Interviewer: The target is the stage 0 sporulation protein A homolog from Bacillota: MNSEKKSQLKKILVVDDEDIIRDLMGEILTLLGYEPILCGSPVDSIQLYLERHDEISLIFIDMIMPEISGRQLFDEFMKIDPTKKVIVLSGYSMEHETQKLLEDGVSAFVQKPVSIKELSKIISENIG

The starting minibinder is: SMSPEIRRAYEFMEEISEELAPDLDEKERKVFSVLKRALERYARNPGNPGFPEFLEELLREIYEIVLERRRARR

Structure prediction before any mutation:
Amino acid sequence: MNSEKKSQLKKILVVDDEDIIRDLMGEILTLLGYEPILCGSPVDSIQLYLERHDEISLIFIDMIMPEISGRQLFDEFMKIDPTKKVIVLSGYSMEHETQKLLEDGVSAFVQKPVSIKELSKIISENIG
Amino acid sequence: SMSPEIRRAYEFMEEISEELAPDLDEKERKVFSVLKRALERYARNPGNPGFPEFLEELLREIYEIVLERRRARR
């Protein structure tokens, strides 16, 4: 019997309330050989992370979302499992805000739009 | 009417999709499908004037990845 054990793909959580961007990230990650876990609700993502943090290798969160900011979400994730690296995405220049987030422990900050080459590099540097 | 930048990106996407279509696998088809939706949404509600150019660069990167995946399969 052939082993069905190929290494399970590393799982990357993506929290972004914008459906087309979230879907694009998911399909790009799949194409790059990762398993995306997509969540469109930052509130729901807290429960998802509580239940599944041990299987998640890397987190992408959007900086601006309704109800809960990316910063607030980062803080909630770190309360649950601080061992996972968080990459924050922003759709605009964020020089001041970038410095504040990095000082607060965010692993990397990426300005959208991001090339696949840059995305692949950031993932490889942070996924473990 | 559609801006020249959006038209260029869409034409480029169609050209690449047509070139690759006989052998696209499910993952590859899905990424092109999402890119098409992104262009159509941007065409209806333009937000970032650089977005069509970004999508064109992204298409070029995806094309290279698909070619690499084909080489890995055979």

Where do they meet?

Designer: Binder helices 2 and 3 cover a hydrophobic patch including target Ile20, Leu24, Ile28, Leu31 and Ile116. Target Asp19, Asp23, Glu27 and the Pro113–Ser115 loop border it. All structures and binding outcomes here are computed, not measured.

Interviewer: The first step is Phe54Gln + Ile65Gly, in helix 3. Phe54 touches target Pro113, and Ile65 target Leu31 and Ile116. Does this weaken binding?

Designer: Yes, it is predicted to, so the start remains our template. Gln54 still reaches target Pro113, but Gly65 loses its contacts, probably uncovering hydrophobic surface.

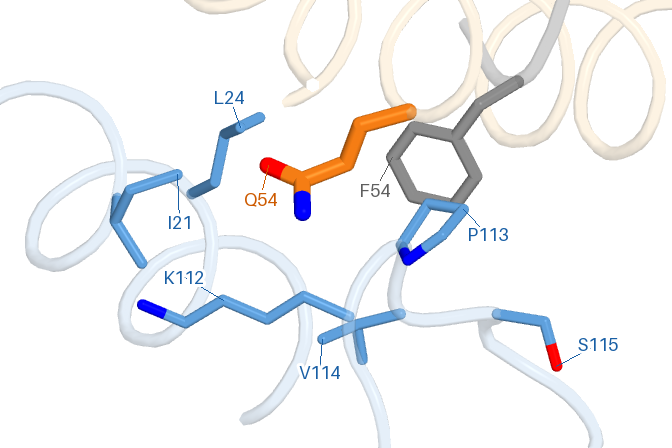
Phe54Gln near target Pro113, with the old side chain gray, the new orange and target residues blue. The close-ups each come from a single predicted structure, whose polar contacts are dashed; the text follows the consensus of the predictions, so the two can differ.

Interviewer: Asn45Ala + Phe54Gln changes a noncontacting loop residue instead of Ile65. Keep or toss?

Designer: Either; predicted binding is about the same, and the template stays. Binder Gln54 and Phe51 both touch target Pro113. This suggests Ile65Gly caused the previous loss.

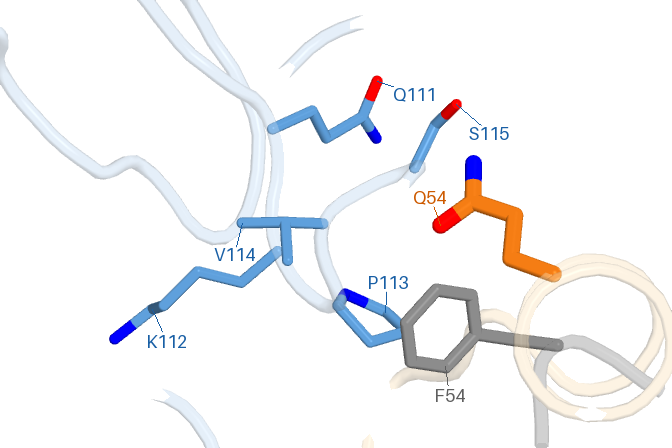
Phe54Gln beside target Lys112, Pro113 and Val114.

Interviewer: Val31Thr + Leu35Lys + Phe54Leu replaces residues touching target Glu27, Leu24 and Pro113, respectively. Stronger or weaker?

Designer: Predicted to be much weaker, with no reliable docking. Burying lysine's charge against target Leu24 is a plausible cause.

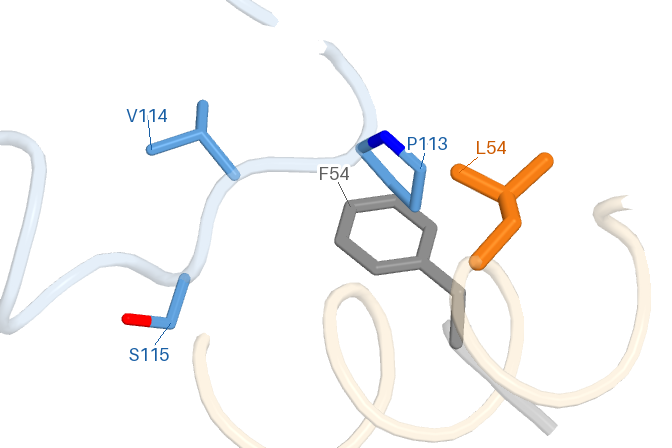
Phe54Leu overlaid on the template's pose, near target Pro113.

Interviewer: Next is Glu28Gln + Ala38Met + Glu61Lys. Glu28 and Ala38 graze target Leu31 and Ile20, while Glu61 hydrogen-bonds to the backbone of target Ile116 and Lys117. Does binding weaken?

Designer: Yes, sharply in the prediction, and the binder's placement becomes uncertain. Lysine cannot accept backbone hydrogen bonds as glutamate does, which may explain it.

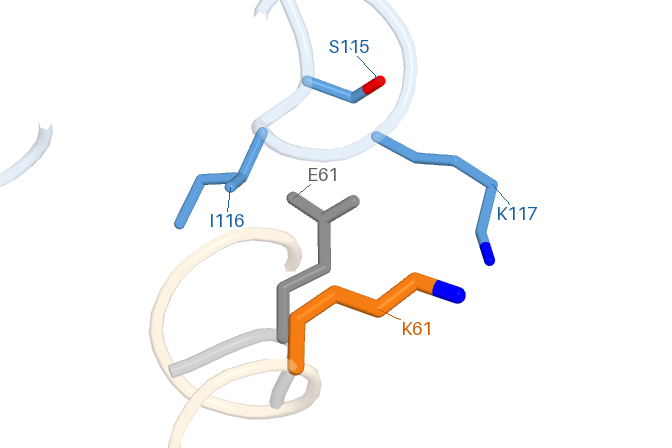
Glu61Lys overlaid on the template's pose, near target Ile116 and Lys117.

Interviewer: In Lys27Leu + Glu28Asp + Lys30Gly + Ala38His, the outgoing lysines rest on target Thr30 and Glu27; the others make glancing contact. Keep or toss?

Designer: Toss; predicted binding is far worse, with no convincing complex. Glycine might loosen helix 2, but the cause is unresolved.

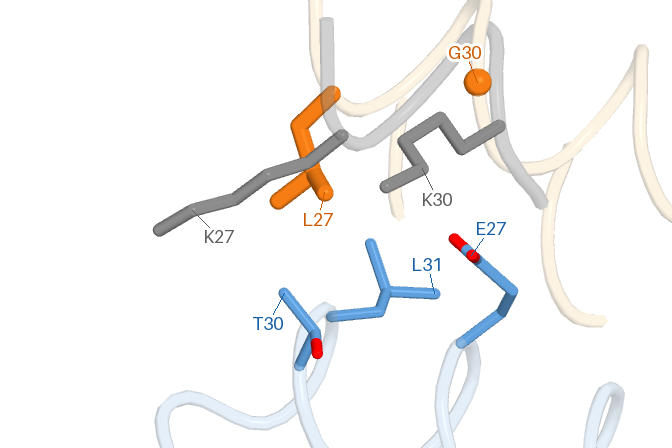
Lys27Leu + Lys30Gly near target Glu27, Thr30 and Leu31.

Interviewer: Phe54Asn + Ile62Arg alters contacts with target Pro113 and Ile116. Is it expected to strengthen or weaken binding?

Designer: Expected to weaken it greatly. No dependable pose emerges, perhaps because long, charged arginine suits target Ile116 poorly.

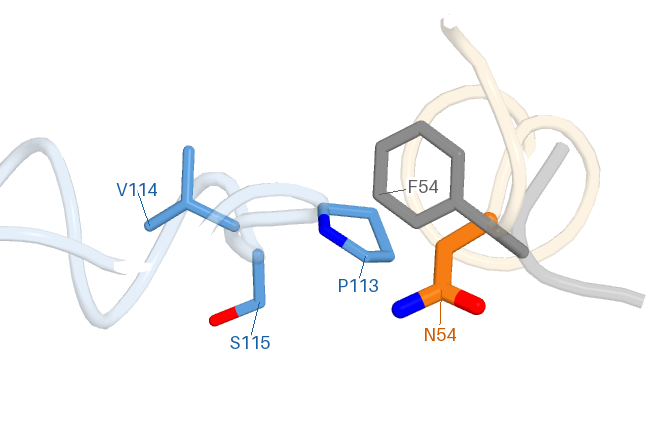
Phe54Asn overlaid on the template's pose, near target Pro113.

Interviewer: Now Ala38Phe + Pro49Arg + Glu57Arg + Leu58Phe. Ala38 grazes target Ile20, Pro49 and Glu57 lack steady contacts, and Leu58 meets target Leu24, Ile28 and Ile116. Is this a weaker binder?

Designer: No, a stronger one by prediction, and it becomes the template. The pose shifts. Phe38 spans target Ile20, Asp23, Leu24 and Glu27, while Phe58 keeps leucine's partners and adds target Ser115. Arg49 reaches target Glu18, and Arg57 lies along target Pro113 and Ser115, forming a salt bridge with Glu118. Fuller packing and complementary charge may both help.

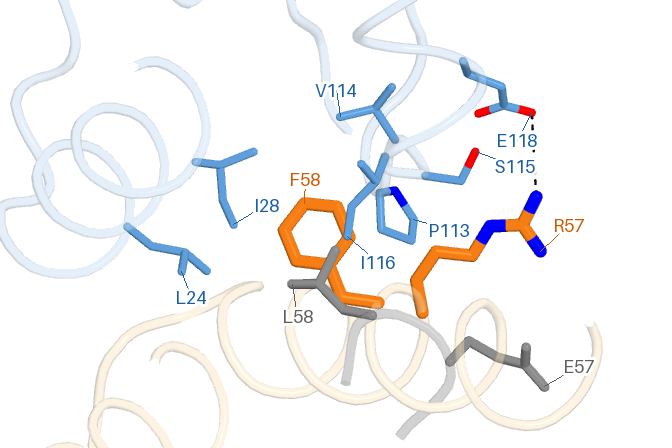
Leu58Phe + Glu57Arg near target Leu24, Ile116 and Glu118.

Interviewer: Take Asn48Lys + Arg49Glu + Phe51Pro + Glu53Arg. Asn48 touches target Ile20; Arg49, target Glu18; and Phe51, target Ile20, Ile21 and Leu24. Glu53 hydrogen-bonds to target Tyr92. Keep or toss?

Designer: Toss; modelled binding falls steeply, leaving no trustworthy pose. Glu49 may repel target Glu18, and proline removes an aromatic ring from the patch.

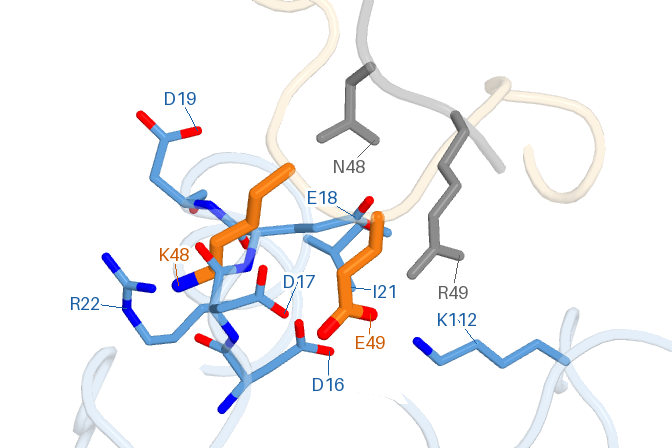
Arg49Glu + Asn48Lys overlaid on the template's pose, near target Glu18 and Asp19.

Interviewer: What about Lys27Leu + Glu53Arg + Phe54Gln? Lys27 now has no steady partner, Glu53 bonds to target Tyr92, and Phe54 meets target Ile21, Lys112 and Val114. Stronger or weaker?

Designer: Predicted to be stronger, so all three carry forward. Leu27 covers target Leu31, and Gln54 hydrogen-bonds to the backbone of target Val114. Those gains seemingly outweigh the lost bond to target Tyr92. Each edit appeared earlier in a losing combination, so context matters.

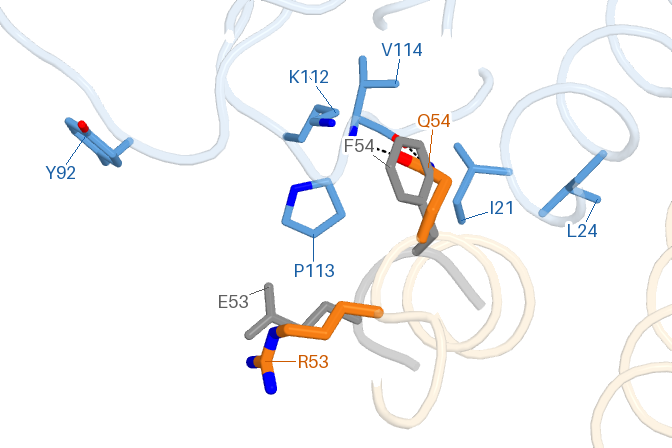
Phe54Gln + Glu53Arg near target Tyr92, Pro113 and Val114.

Interviewer: Lys30Gln + Phe38Leu changes a lysine against target Leu31 and the ring spanning target Ile20 to Glu27. Does binding suffer?

Designer: No, predicted binding is essentially unchanged, and the template stays. Gln30 retains target Leu31, and Leu38 retains target Asp23 and Leu24, which apparently suffices.

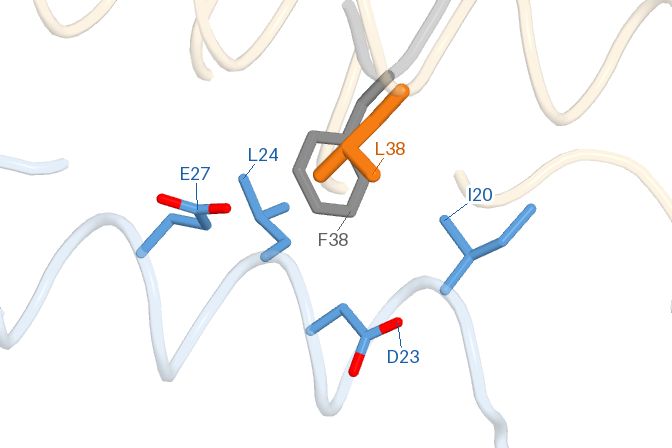
Phe38Leu near target Ile20, Asp23, Leu24 and Glu27.

Interviewer: Lys30Gly + Asn48Ser edits that same lysine and a loop asparagine now without steady contact. Keep or toss?

Designer: Keep; predicted binding improves, giving a new template. Gly30 only brushes target Leu31, but Ser48 hydrogen-bonds to target Glu18, and binder Phe51 regains target Ile20, Ile21 and Leu24. The small serine may help seat the loop and neighboring helix.

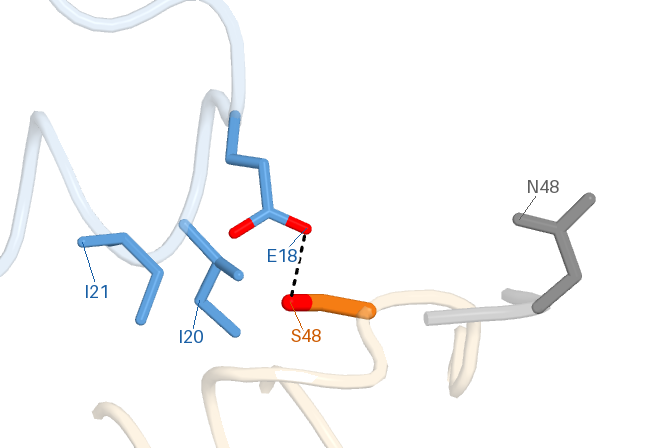
Asn48Ser near target Glu18, with the old binder overlaid on the new pose.

Interviewer: In Gly30Asp + Leu35Lys + Phe38Lys, Gly30 and Leu35 skim target Leu31 and Leu24, while Phe38 covers target Ile20 to Glu27. Stronger or weaker?

Designer: Far weaker, the prediction says, with no settled placement. Two lysines beside target Leu24 probably bring too much charge to a hydrophobic surface.

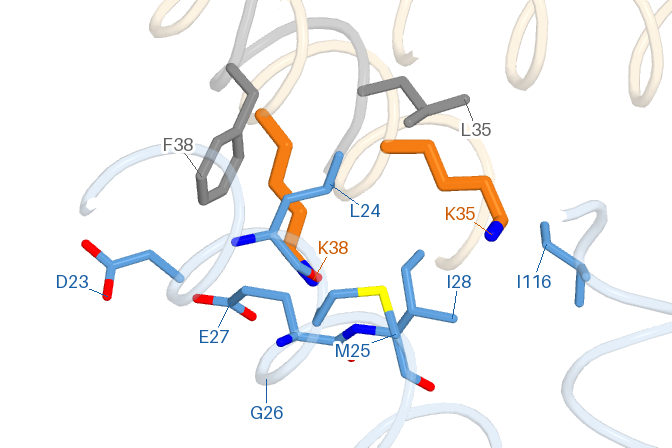
Phe38Lys + Leu35Lys overlaid on the template's pose, near target Leu24 and Glu27.

Interviewer: Consider Val31Asn + Arg57Leu + Phe58Trp. Val31 touches target Ile28, Leu31 and Ile116; Arg57, target Pro113 and Ser115; and Phe58, target Leu24, Ile28, Ser115 and Ile116. Does this weaken binding?

Designer: Yes, greatly, as modelled. Leu57 stays on the loop, and Trp58 adds a backbone hydrogen bond to target Val114. But Asn31 keeps only target Ile28, and binder Phe51 loses its packing. Polarity at 31 and bulk at 58 may spoil the fit.

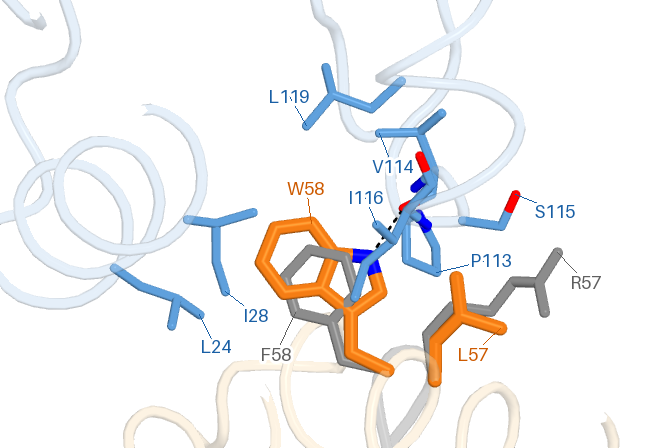
Phe58Trp + Arg57Leu near target Val114, Ile116 and Leu119.

Interviewer: Arg49Leu + Phe51Gln + Phe58Trp changes that ring again. Arg49 grazes target Glu18, and Phe51 covers target Ile20, Ile21 and Leu24. Keep or toss?

Designer: Toss; computed binding is much worse. The pose shifts, Leu49 has no steady partner, and Gln51 and Trp58 hydrogen-bond to target Lys112 and Val114. Those bonds apparently cannot replace the hydrophobic packing lost at binder positions 31 and 51.

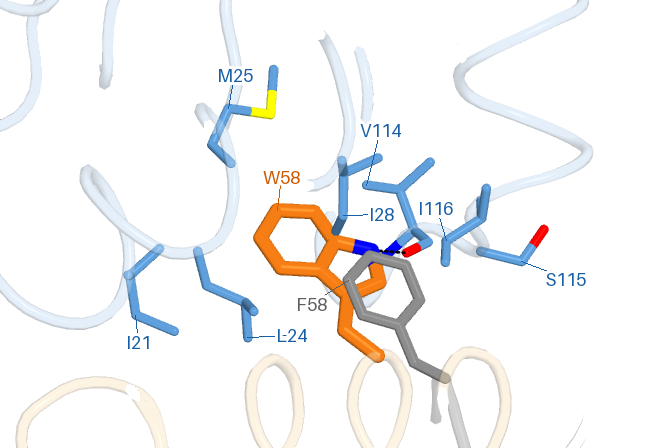
Phe58Trp near target Leu24, Met25 and Val114.

Interviewer: Next, Val34Lys + Phe38Val + Ser48Lys + Arg53Tyr. The old residues meet target Glu27, the Ile20 to Glu27 stretch, Glu18 and Pro113, respectively. Stronger or weaker?

Designer: Predicted to be far weaker. Lys34 still touches target Glu27, Val38 keeps target Ile20 and Leu24, and Tyr53 skims target Pro113. Lys48 loses the hydrogen bond, and binder Arg37 loses its salt bridge to target Glu27. Disruption along this acidic edge may be responsible.

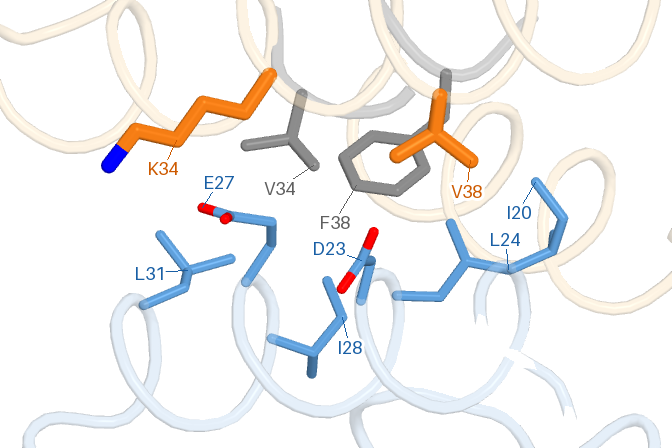
Phe38Val + Val34Lys near target Ile20, Leu24 and Glu27.

Interviewer: Phe38Gly + Pro52Leu + Arg53Glu + Phe58His replaces two rings on target Leu24, a noncontacting proline and an arginine on target Pro113. Does binding weaken?

Designer: No, predicted binding holds about level, and the template stays. Gly38 hardly reaches target Ile20, and His58 keeps only target Ser115 and Ile116. Binder Leu27, Tyr42 and Gln54 gain target Leu32, Ile20 and Leu24, respectively, perhaps compensating.

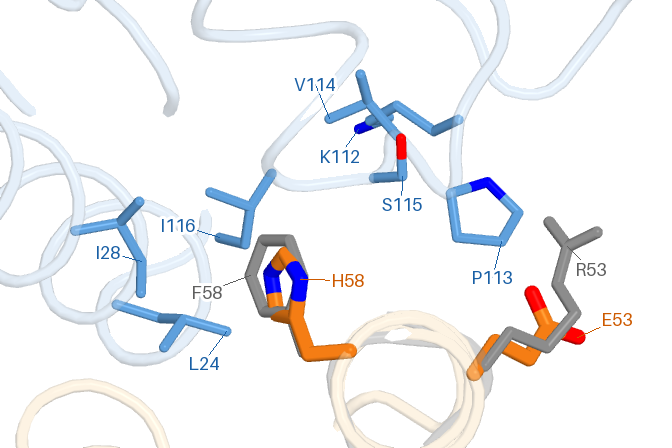
Phe58His + Arg53Glu near target Pro113, Ser115 and Ile116.

Interviewer: Ala21Gly + Pro52Leu edits helices 1 and 3, at residues without steady target contact. Keep or toss?

Designer: Keep; predicted binding improves. Neither new residue contacts the target steadily, though binder Leu27 gains target Leu32 and Tyr42 gains target Ile20. The effect seems indirect, and the contacts don't reveal its cause.

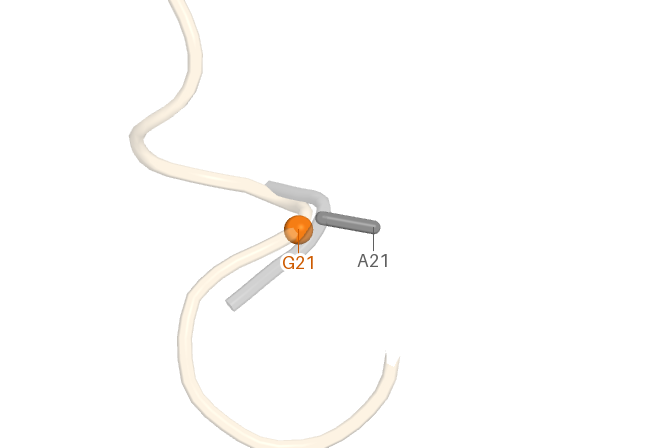
Ala21Gly, with no target residue close enough to draw.

Interviewer: Which design is best overall?

Designer: That one, with a confidently modelled interface and predicted binding far better than the start's: SMSPEIRRAYEFMEEISEELGPDLDELERGVFSVLKRFLERYARNPGSRGFLRQLERFLREIYEIVLERRRARR

It carries Ala21Gly + Lys27Leu + Lys30Gly + Ala38Phe + Asn48Ser + Pro49Arg + Pro52Leu + Glu53Arg + Phe54Gln + Glu57Arg + Leu58Phe.

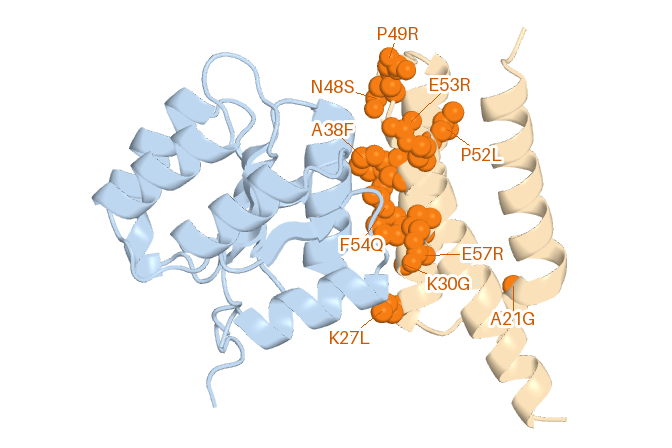
The final complex, with the target pale blue, the binder pale orange and changed side chains as orange spheres.

Interviewer: What does this target want from a binder?

Designer: The predictions favor hydrophobic cover: binder Leu27 on target Leu31 and Leu32, Val31 and Phe58 on target Ile28 and Ile116, and Phe38, Tyr42 and Phe51 around target Ile20. All three phenylalanines also meet target Leu24, although those at 38 and 58 are replaceable in some combinations.

Around that core, they favor matched polar groups. Binder Arg37 and Arg41 pair with target Glu27 and Asp23, and Ser48 bonds to target Glu18. Binder Arg57 lies along the target loop, while Gln54 and Glu61 bond to the target backbone at Val114, Ile116 and Lys117.

They disfavor combinations with positive charge at binder positions 35, 48, 61 or 62, polar residues at 31, loss of Phe51, or tryptophan at 58. Because the edits come in groups, each of these preferences remains an inference.